# Shaping a nanobody against a bacterial acetyltransferase

The target is a bacterial acetyltransferase of the GNAT family: MHTSSQRGAYRISTDPQQLDLAAVHAYLAQSYWSPGVARERVERAAANSLCFGLFHGAQQVGFARVVTDKTTFAYLADVYILEAYRGQGLSKWLMQTILAHPDLQGLRRFMLATRDAHSLYAQFGFTALANPGRLMEMHRPAA

The starting binder is a 113-residue nanobody: DVQLVESGGGLVQPGGSLRLSCAASESTFSKSNLAWYRQGPGEQRELVAVISPNGIILYADSVKGRFTISRDNAKNMVYLLMSNLRPEDTAVYYCNRGKSKPWGQGTQVTVSS

Predicted complex (target, then binder):
């Protein structure tokens, strides 16, 4: 079931057929967290996640990707608003829309990693890990 | 704990309108996402619309442009205004706080000529 939300000339949609994956790839390949990412990896990740496209008319101007089993856990990844569209509250609206999504209710844990957007996510109840020593990772740097 | 009671269903002709109501207990109403779901004959329960405490509204694509969800915090009510109804909108409609059990009795909407 796909959903949509509207705010003035902007809308957010979870319909995968509306995503402009070329635009998403172009942005992510230049991002600090996934520089040079292959188009095929962006497409595969999107196909296996709950994705939110943010649009101004026909143009995709924002994106978020949620890795989730829709029951116990979610991880928020690849959030962006194109620079020309920042400063209008679109990131806050995107987060509000994600957190209102019915498939993301009742989760035991909703996680993210951010370099410099802590104040945005704190508005929605995200905090630093209370016990970071309980989390382990197998890290594979981008080759 | 919020108790949710649905009403306003009925028999209506294609193209017609109905307004469904969801009465909530006075406790945590203003702090909850509230949603309408529906279940047609032999089908799984599916989302129709969500309204969040801060006024974010989501619609299933199948009802976008035809249905309007709203809330009245003073009356602890959530509404679903259904316009341009089609036979495929025939279902039992439920109000809920994001798929939480227990579900209410629902209200039957039947769209038939």
């Amino acid at each position: 079931m796909h959903t949509s939300s509207q705010r003035g000339a902007y809308r957010i949609s979870t319909d995968p057929q509306q995503l402009d994956l070329a635009a998403v790839h172009a942005y992510l390949a230049q991002s600090y967290w996934s520089p040079g990412v292959a188009r095929e990896r962006v497409e595969r990740a999107a196909a296996n996640s709950l994705c939110f496209g943010l649009f101004h008319g026909a143009q995709q101007v924002g994106f978020a990707r949620v890795v989730t089993d829709k029951t116990t856990f979610a991880y928020l990844a690849d959030v962006y608003i194109l620079e020309a569209y920042r400063g209008q509250g679109l990131s806050k609206w995107l987060m509000q829309t994600i957190l209102a999504h019915p498939d993301l209710q009742g989760l035991r844990r909703f996680m993210l990693a951010t370099r410099d957007a802590h104040s945005l996510y704190a508005q929605f109840g995200f905090t630093a890990l209370a016990n970071p020593g309980r989390l382990m990772e197998m890290h594979r740097p981008a080759a | 704990d919020v108790q949710l009671v649905e009403s306003g269903g009925g028999l209506v002709q294609p193209g017609g309108s109905l307004r469904l109501s969801c009465a909530a207990s006075e406790s945590t109403f203003s702090k909850s996402n509230l949603a309408w779901y529906r279940q047609g004959p032999g089908e799984q329960r599916e989302l129709v619309a969500v309204i969040s405490p801060n006024g974010i509204i989501l619609y299933a694509d199948s009802v976008k442009g035809r249905f309007t969800i709203s809330r009245d915090n003073a009356k602890n009510m959530v509404y679903l205004l259904m316009s341009n109804l089609r036979p495929e909108d025939t279902a039992v409609y439920y109000c809920n706080r994001g798929k939480s059990k227990p579900w209410g009795q629902g209200t039957q909407v039947t769209v038939s000529s």

The site joins the target's N-terminal stretch, Met1 to Gln6, with a helix bearing Gln96, Thr97 and Ala100 and the following loop, which includes Pro102 and Gln105. The nanobody meets it through CDR2 and nearby framework, with further contacts from CDR1 and CDR3. Numbering is sequential along each chain and follows no antibody scheme.

Every structure and outcome here is computed, not measured. Each step alters the best design so far, called the parent.

## Step 1

Is binding enhanced by changing Ile57 to Tyr and Lys99 to Phe? No, predicted binding is greatly diminished, and the parent stays.

In the parent, the backbone of Ile57 hydrogen-bonds to target Ser5, and Lys99 in CDR3 forms a salt bridge with target Asp103. The variant cannot be placed reliably on the target. Phenylalanine cannot make that bridge, but either change could be responsible.

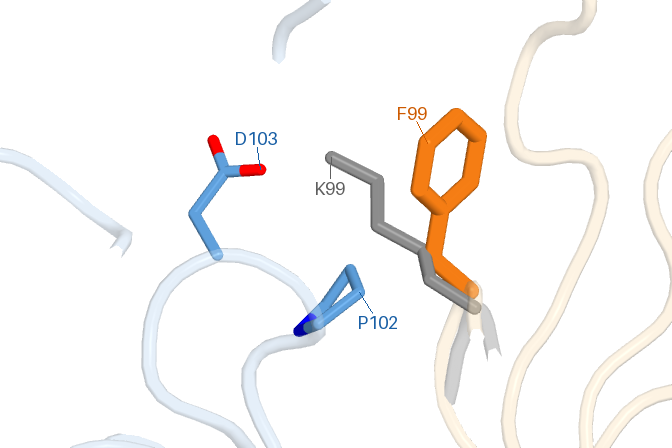
Lys99 to Phe, laid onto the parent's pose near target Pro102 and Asp103, with the old side chain gray, the new one orange and target residues blue. In every panel, a dashed line is a polar contact in that particular model; the description keeps to bonds found in a majority of the models.

## Step 2

Could you tell me whether Asn33 to Val, with Ile57 to Tyr, improves affinity? No, predicted affinity is steady, so neither is kept.

In CDR1, residue 33 trades a hydrogen bond to target Gln105 for packing against Ala100 and Gln105. Tyr57 keeps the backbone bond to target Ser5. Since tyrosine is tolerated here, Phe99 becomes the likelier cause of the previous loss.

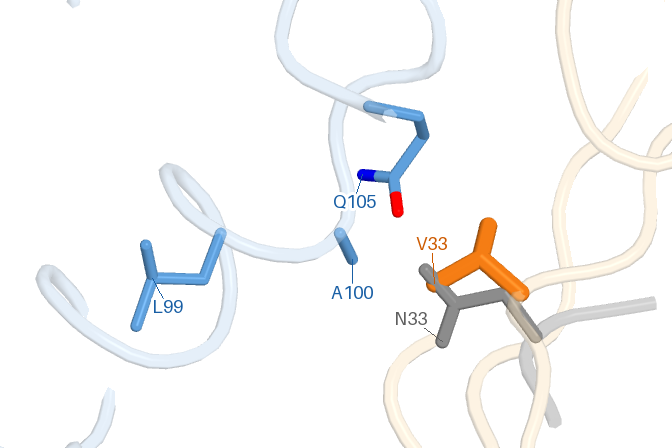
Asn33 to Val, with target Leu99, Ala100 and Gln105.

## Step 3

What effect do Asn54 to His and Gly98 to Leu have on affinity? The prediction shows no discernible effect, and the parent stands.

Residue 54 only grazes target Gln96 in either form. Leu98 rests against target Pro102 and Gln105, where glycine offers almost nothing, but binder Val50 loses its packing on Pro102. Gain and loss may cancel.

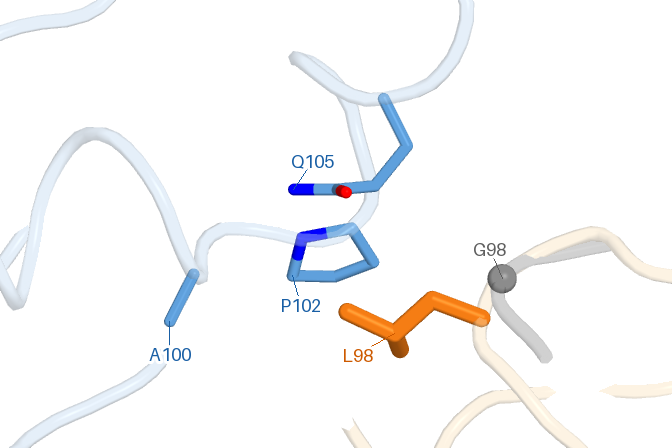
Gly98 to Leu, with target Ala100, Pro102 and Gln105.

## Step 4

Is it true, as a colleague thinks, that Asn54 to Val, Leu58 to Ile and Lys99 to Gly weaken binding? No, modelled binding is comparable, and the parent remains.

Val54 still just brushes target Gln96. Residue 58 keeps target Thr3 and Ala100 and exchanges His101 for Thr97, while Gly99 gives up the salt bridge to target Asp103. A neutral total can conceal opposing effects.

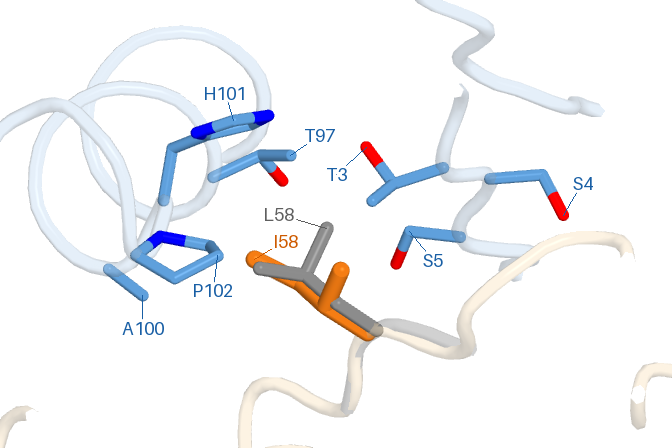
Leu58 to Ile, with target Thr3, Thr97, Ala100 and His101.

## Step 5

Is binding enhanced by Leu58 to Ile alone? Yes, predicted binding is enhanced, and this becomes the parent.

Again residue 58 contacts target Thr3, Thr97 and Ala100 and leaves His101, while binder Asp61 gains contact with target Thr3. Isoleucine branches nearer the backbone than leucine, a shape that seems to fit better between the target's strand and helix. It follows that the other two changes in step 4 jointly offset this benefit.

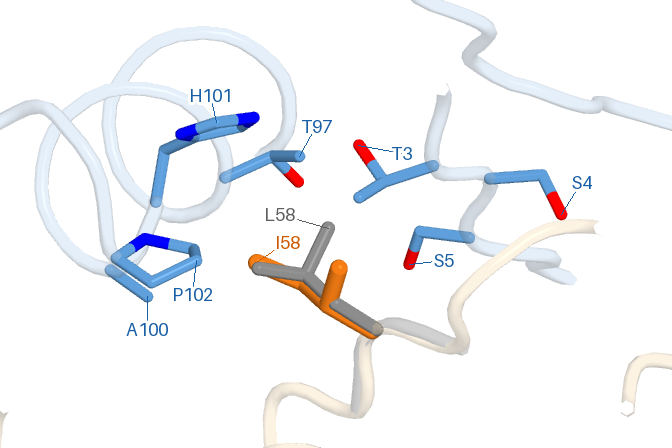
Leu58 to Ile, among target Thr3, Thr97, Ala100 and His101.

## Step 6

Would you say that Ile56 to Val improves affinity? Yes, computed affinity improves, and Val56 is carried forward.

In the parent, Ile56 lies against target Gln96. Valine, though one carbon smaller, touches both Gln96 and Thr97, and binder Asn54 now also packs against Gln96. The shorter side chain may let CDR2 settle closer to the helix.

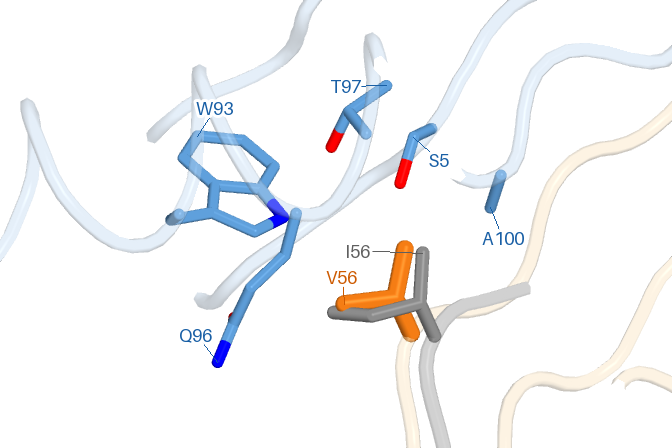
Ile56 to Val, with target Trp93, Gln96 and Thr97.

## Step 7

How does Val56 to Arg affect affinity? Predicted affinity decreases sharply, so valine stays.

No dependable bound structure emerges for the variant. Valine sits against target Gln96 and Thr97, and a long, charged arginine is probably hard to accommodate in that space.

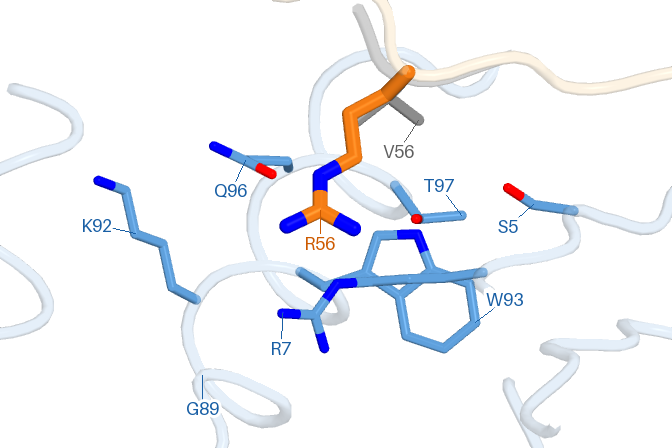
Val56 to Arg, laid onto the parent's pose near target Arg7, Lys92, Trp93, Gln96 and Thr97.

## Step 8

Is my colleague justified in expecting poorer binding from Asn54 to Thr with Lys99 to Gly? Yes, predicted binding is far poorer, and both are dropped.

Threonine only skims target Gln96, against which asparagine packs, and glycine removes the salt bridge to target Asp103. Both losses could matter, and this step cannot separate them.

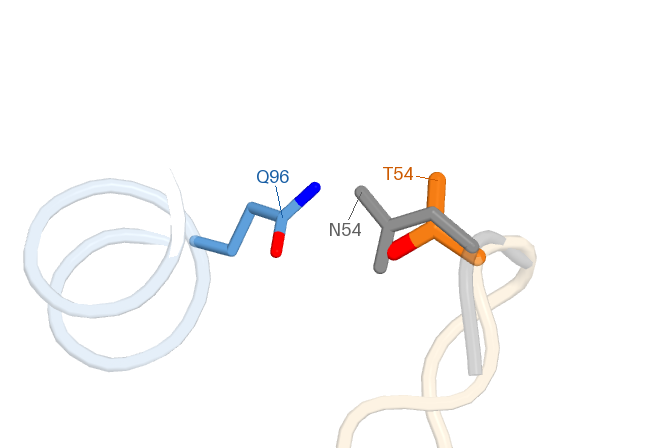
Asn54 to Thr, with target Gln96.

## Step 9

Does Val50 to Ile enhance binding? No, modelled binding is much diminished, and the parent is retained.

Val50 makes only glancing contact with target Ala100 and Pro102, and the variant has no trustworthy placement. Such light contacts do not explain so large a loss, though there may be little room for an extra carbon.

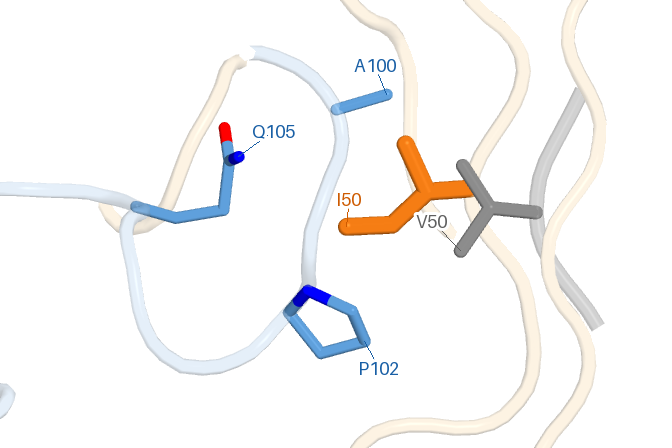
Val50 to Ile, with target Ala100, Pro102 and Gln105.

## Step 10

Can you tell whether Ile57 to Glu, Gly98 to Leu and Lys101 to Gly improve affinity? Yes, predicted affinity improves, and all three enter the parent.

Glu57 preserves the backbone bond to target Ser5, and binder residue 101 has no lasting target contact before or after. Where Gly98 scarcely reaches target Gln105, leucine covers Ala100, Pro102 and Gln105. Meanwhile, binder Val56 loses target Thr97, and binder Asp61 loses its contacts with target Thr3 and Ser4.

The added nonpolar packing is a tempting explanation, but Leu98 brings no net gain in step 3, so no single change earns the credit.

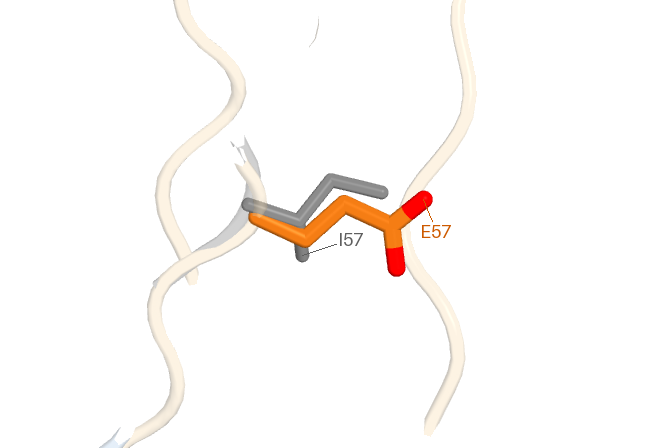
Ile57 to Glu, with no target residue near enough to be drawn.

## Step 11

What do Ser32 to Leu, Leu34 to Met and Ile58 to Leu do to affinity? Computed affinity decreases, and the parent stays.

Neither CDR1 position holds a steady target contact in either design. Residue 58 keeps target Thr3 and Ala100 but swaps Thr97 for Ser4, although binder Val56 regains Thr97. This agrees with the preference for isoleucine in step 5, but the CDR1 changes may contribute indirectly.

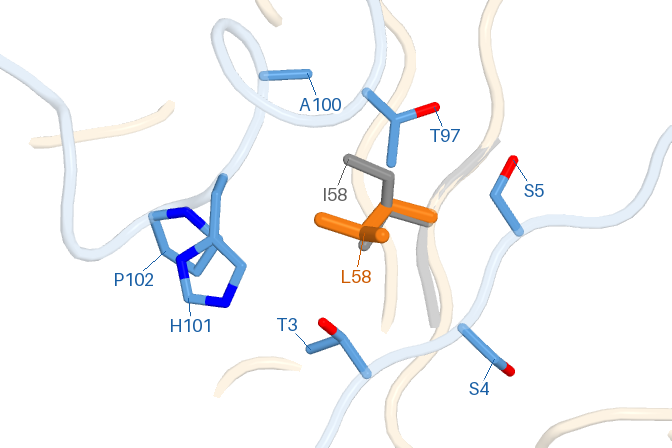
Ile58 to Leu, with target Thr3, Ser4, Thr97 and Ala100.

## Step 12

Is it true that Val56 to Ala, Ile58 to Phe and Tyr59 to Ser give a weaker binder? Yes, it is predicted to be far weaker, and is set aside.

In the parent, Val56 meets target Gln96, Ile58 meets target Thr3, Thr97 and Ala100, and Tyr59 pairs backbone to backbone with target Ser4. The variant's binding mode is uncertain. Shrinking two side chains while enlarging the one between them plausibly spoils the fit.

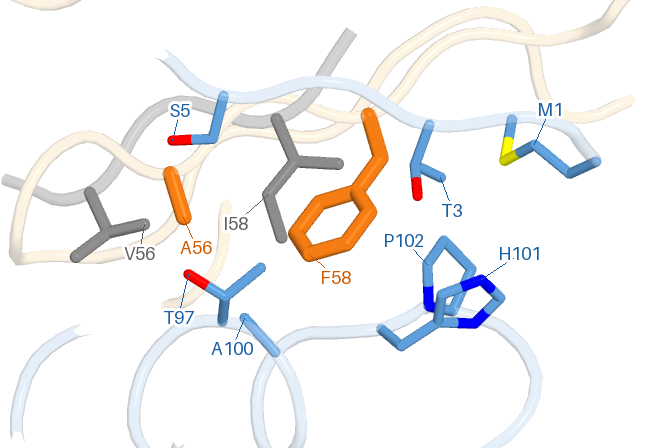
Ile58 to Phe and Val56 to Ala, with target Thr3, Ser5, Thr97 and Ala100.

## Step 13

Is binding enhanced by Val50 to Phe, Ile58 to Val and Tyr59 to Trp? No, expected binding falls steeply, and none is kept.

Again there is no reliable complex to inspect. Phe50 may crowd target Ala100 and Pro102, consistent with step 9. Alternatively, Val58 may underfill the space by target Thr3 and Thr97, or Trp59 may disturb the backbone pairing with target Ser4.

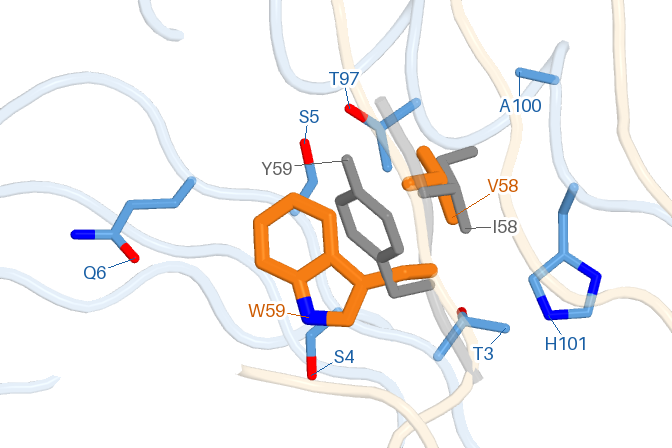
Ile58 to Val and Tyr59 to Trp, with target Thr3, Ser4, Thr97 and Ala100.

## Step 14

Could you say whether Pro53 to Asn and Asn54 to Val improve affinity? Yes, modelled affinity improves, and both are adopted.

Residue 53 has no stable target contact in either form, and residue 54 packs against target Gln96 before and after, so the contacts leave the gain unexplained. Removing proline's backbone constraint might help the loop seat valine, but neither change is tested alone.

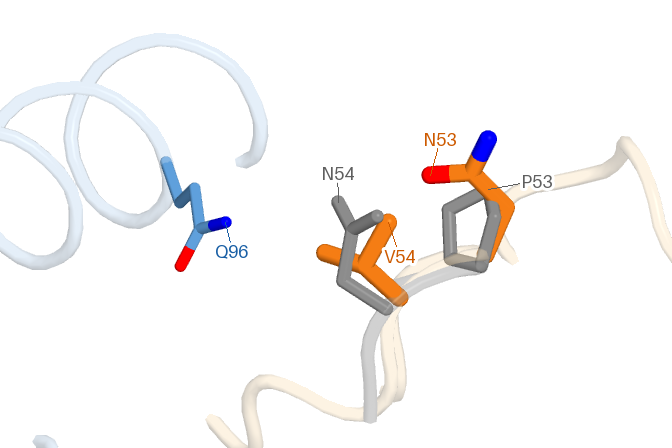
Asn54 to Val and Pro53 to Asn, with target Gln96.

## Step 15

What is the effect of Ser100 to Arg on affinity? None is discernible in the prediction, so serine remains.

Neither side chain at this CDR3 position engages the target consistently, so the added charge presumably finds no partner.

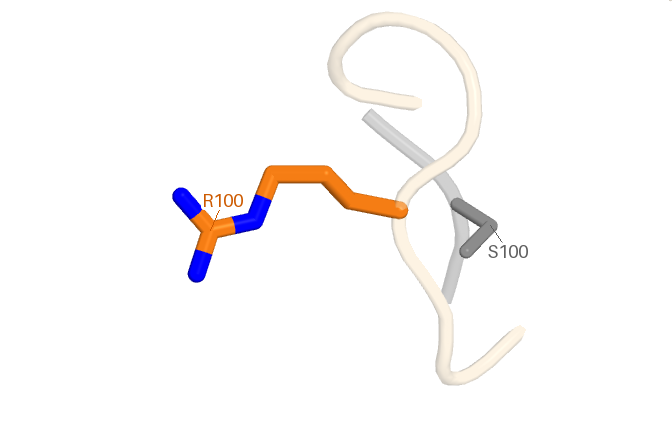
Ser100 to Arg, with no target residue near enough to be drawn.

## The resulting design

The best design comes from step 14: DVQLVESGGGLVQPGGSLRLSCAASESTFSKSNLAWYRQGPGEQRELVAVISNVGVEIYADSVKGRFTISRDNAKNMVYLLMSNLRPEDTAVYYCNRLKSGPWGQGTQVTVSS

It carries Pro53 to Asn, Asn54 to Val, Ile56 to Val, Ile57 to Glu, Leu58 to Ile, Gly98 to Leu and Lys101 to Gly. Its interface is modelled with confidence, and its predicted binding is far better than that of the starting nanobody.

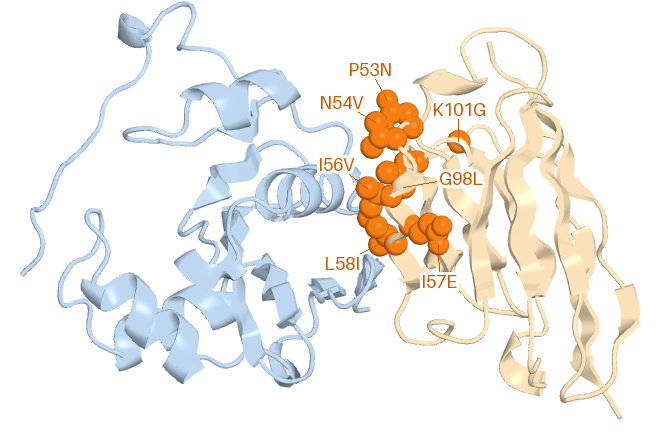
The final complex, with the target pale blue, the binder pale orange and side chains that differ from the start as orange spheres.

## What this target wants

The predictions favor backbone hydrogen bonds from binder residues 57, 59 and 61 to target Ser5, Ser4 and His2, respectively. Position 57 keeps its bond as isoleucine, tyrosine or glutamate.

Against the target's helix, they favor compact, branched, nonpolar side chains. The clearest evidence is for binder Ile58, between target Thr3, Thr97 and Ala100, and binder Val56, on target Gln96, since each helps as a single change. Binder Val54, also on Gln96, and Leu98, over target Ala100, Pro102 and Gln105, are supported only in combination with other changes.

The predictions disfavor extra bulk at binder position 50, arginine at 56, and the combined changes that reshape 58 and 59 together. They also suggest keeping binder Lys99: no variant replacing it improves, although it is never changed alone and its salt bridge is not among the final design's contacts.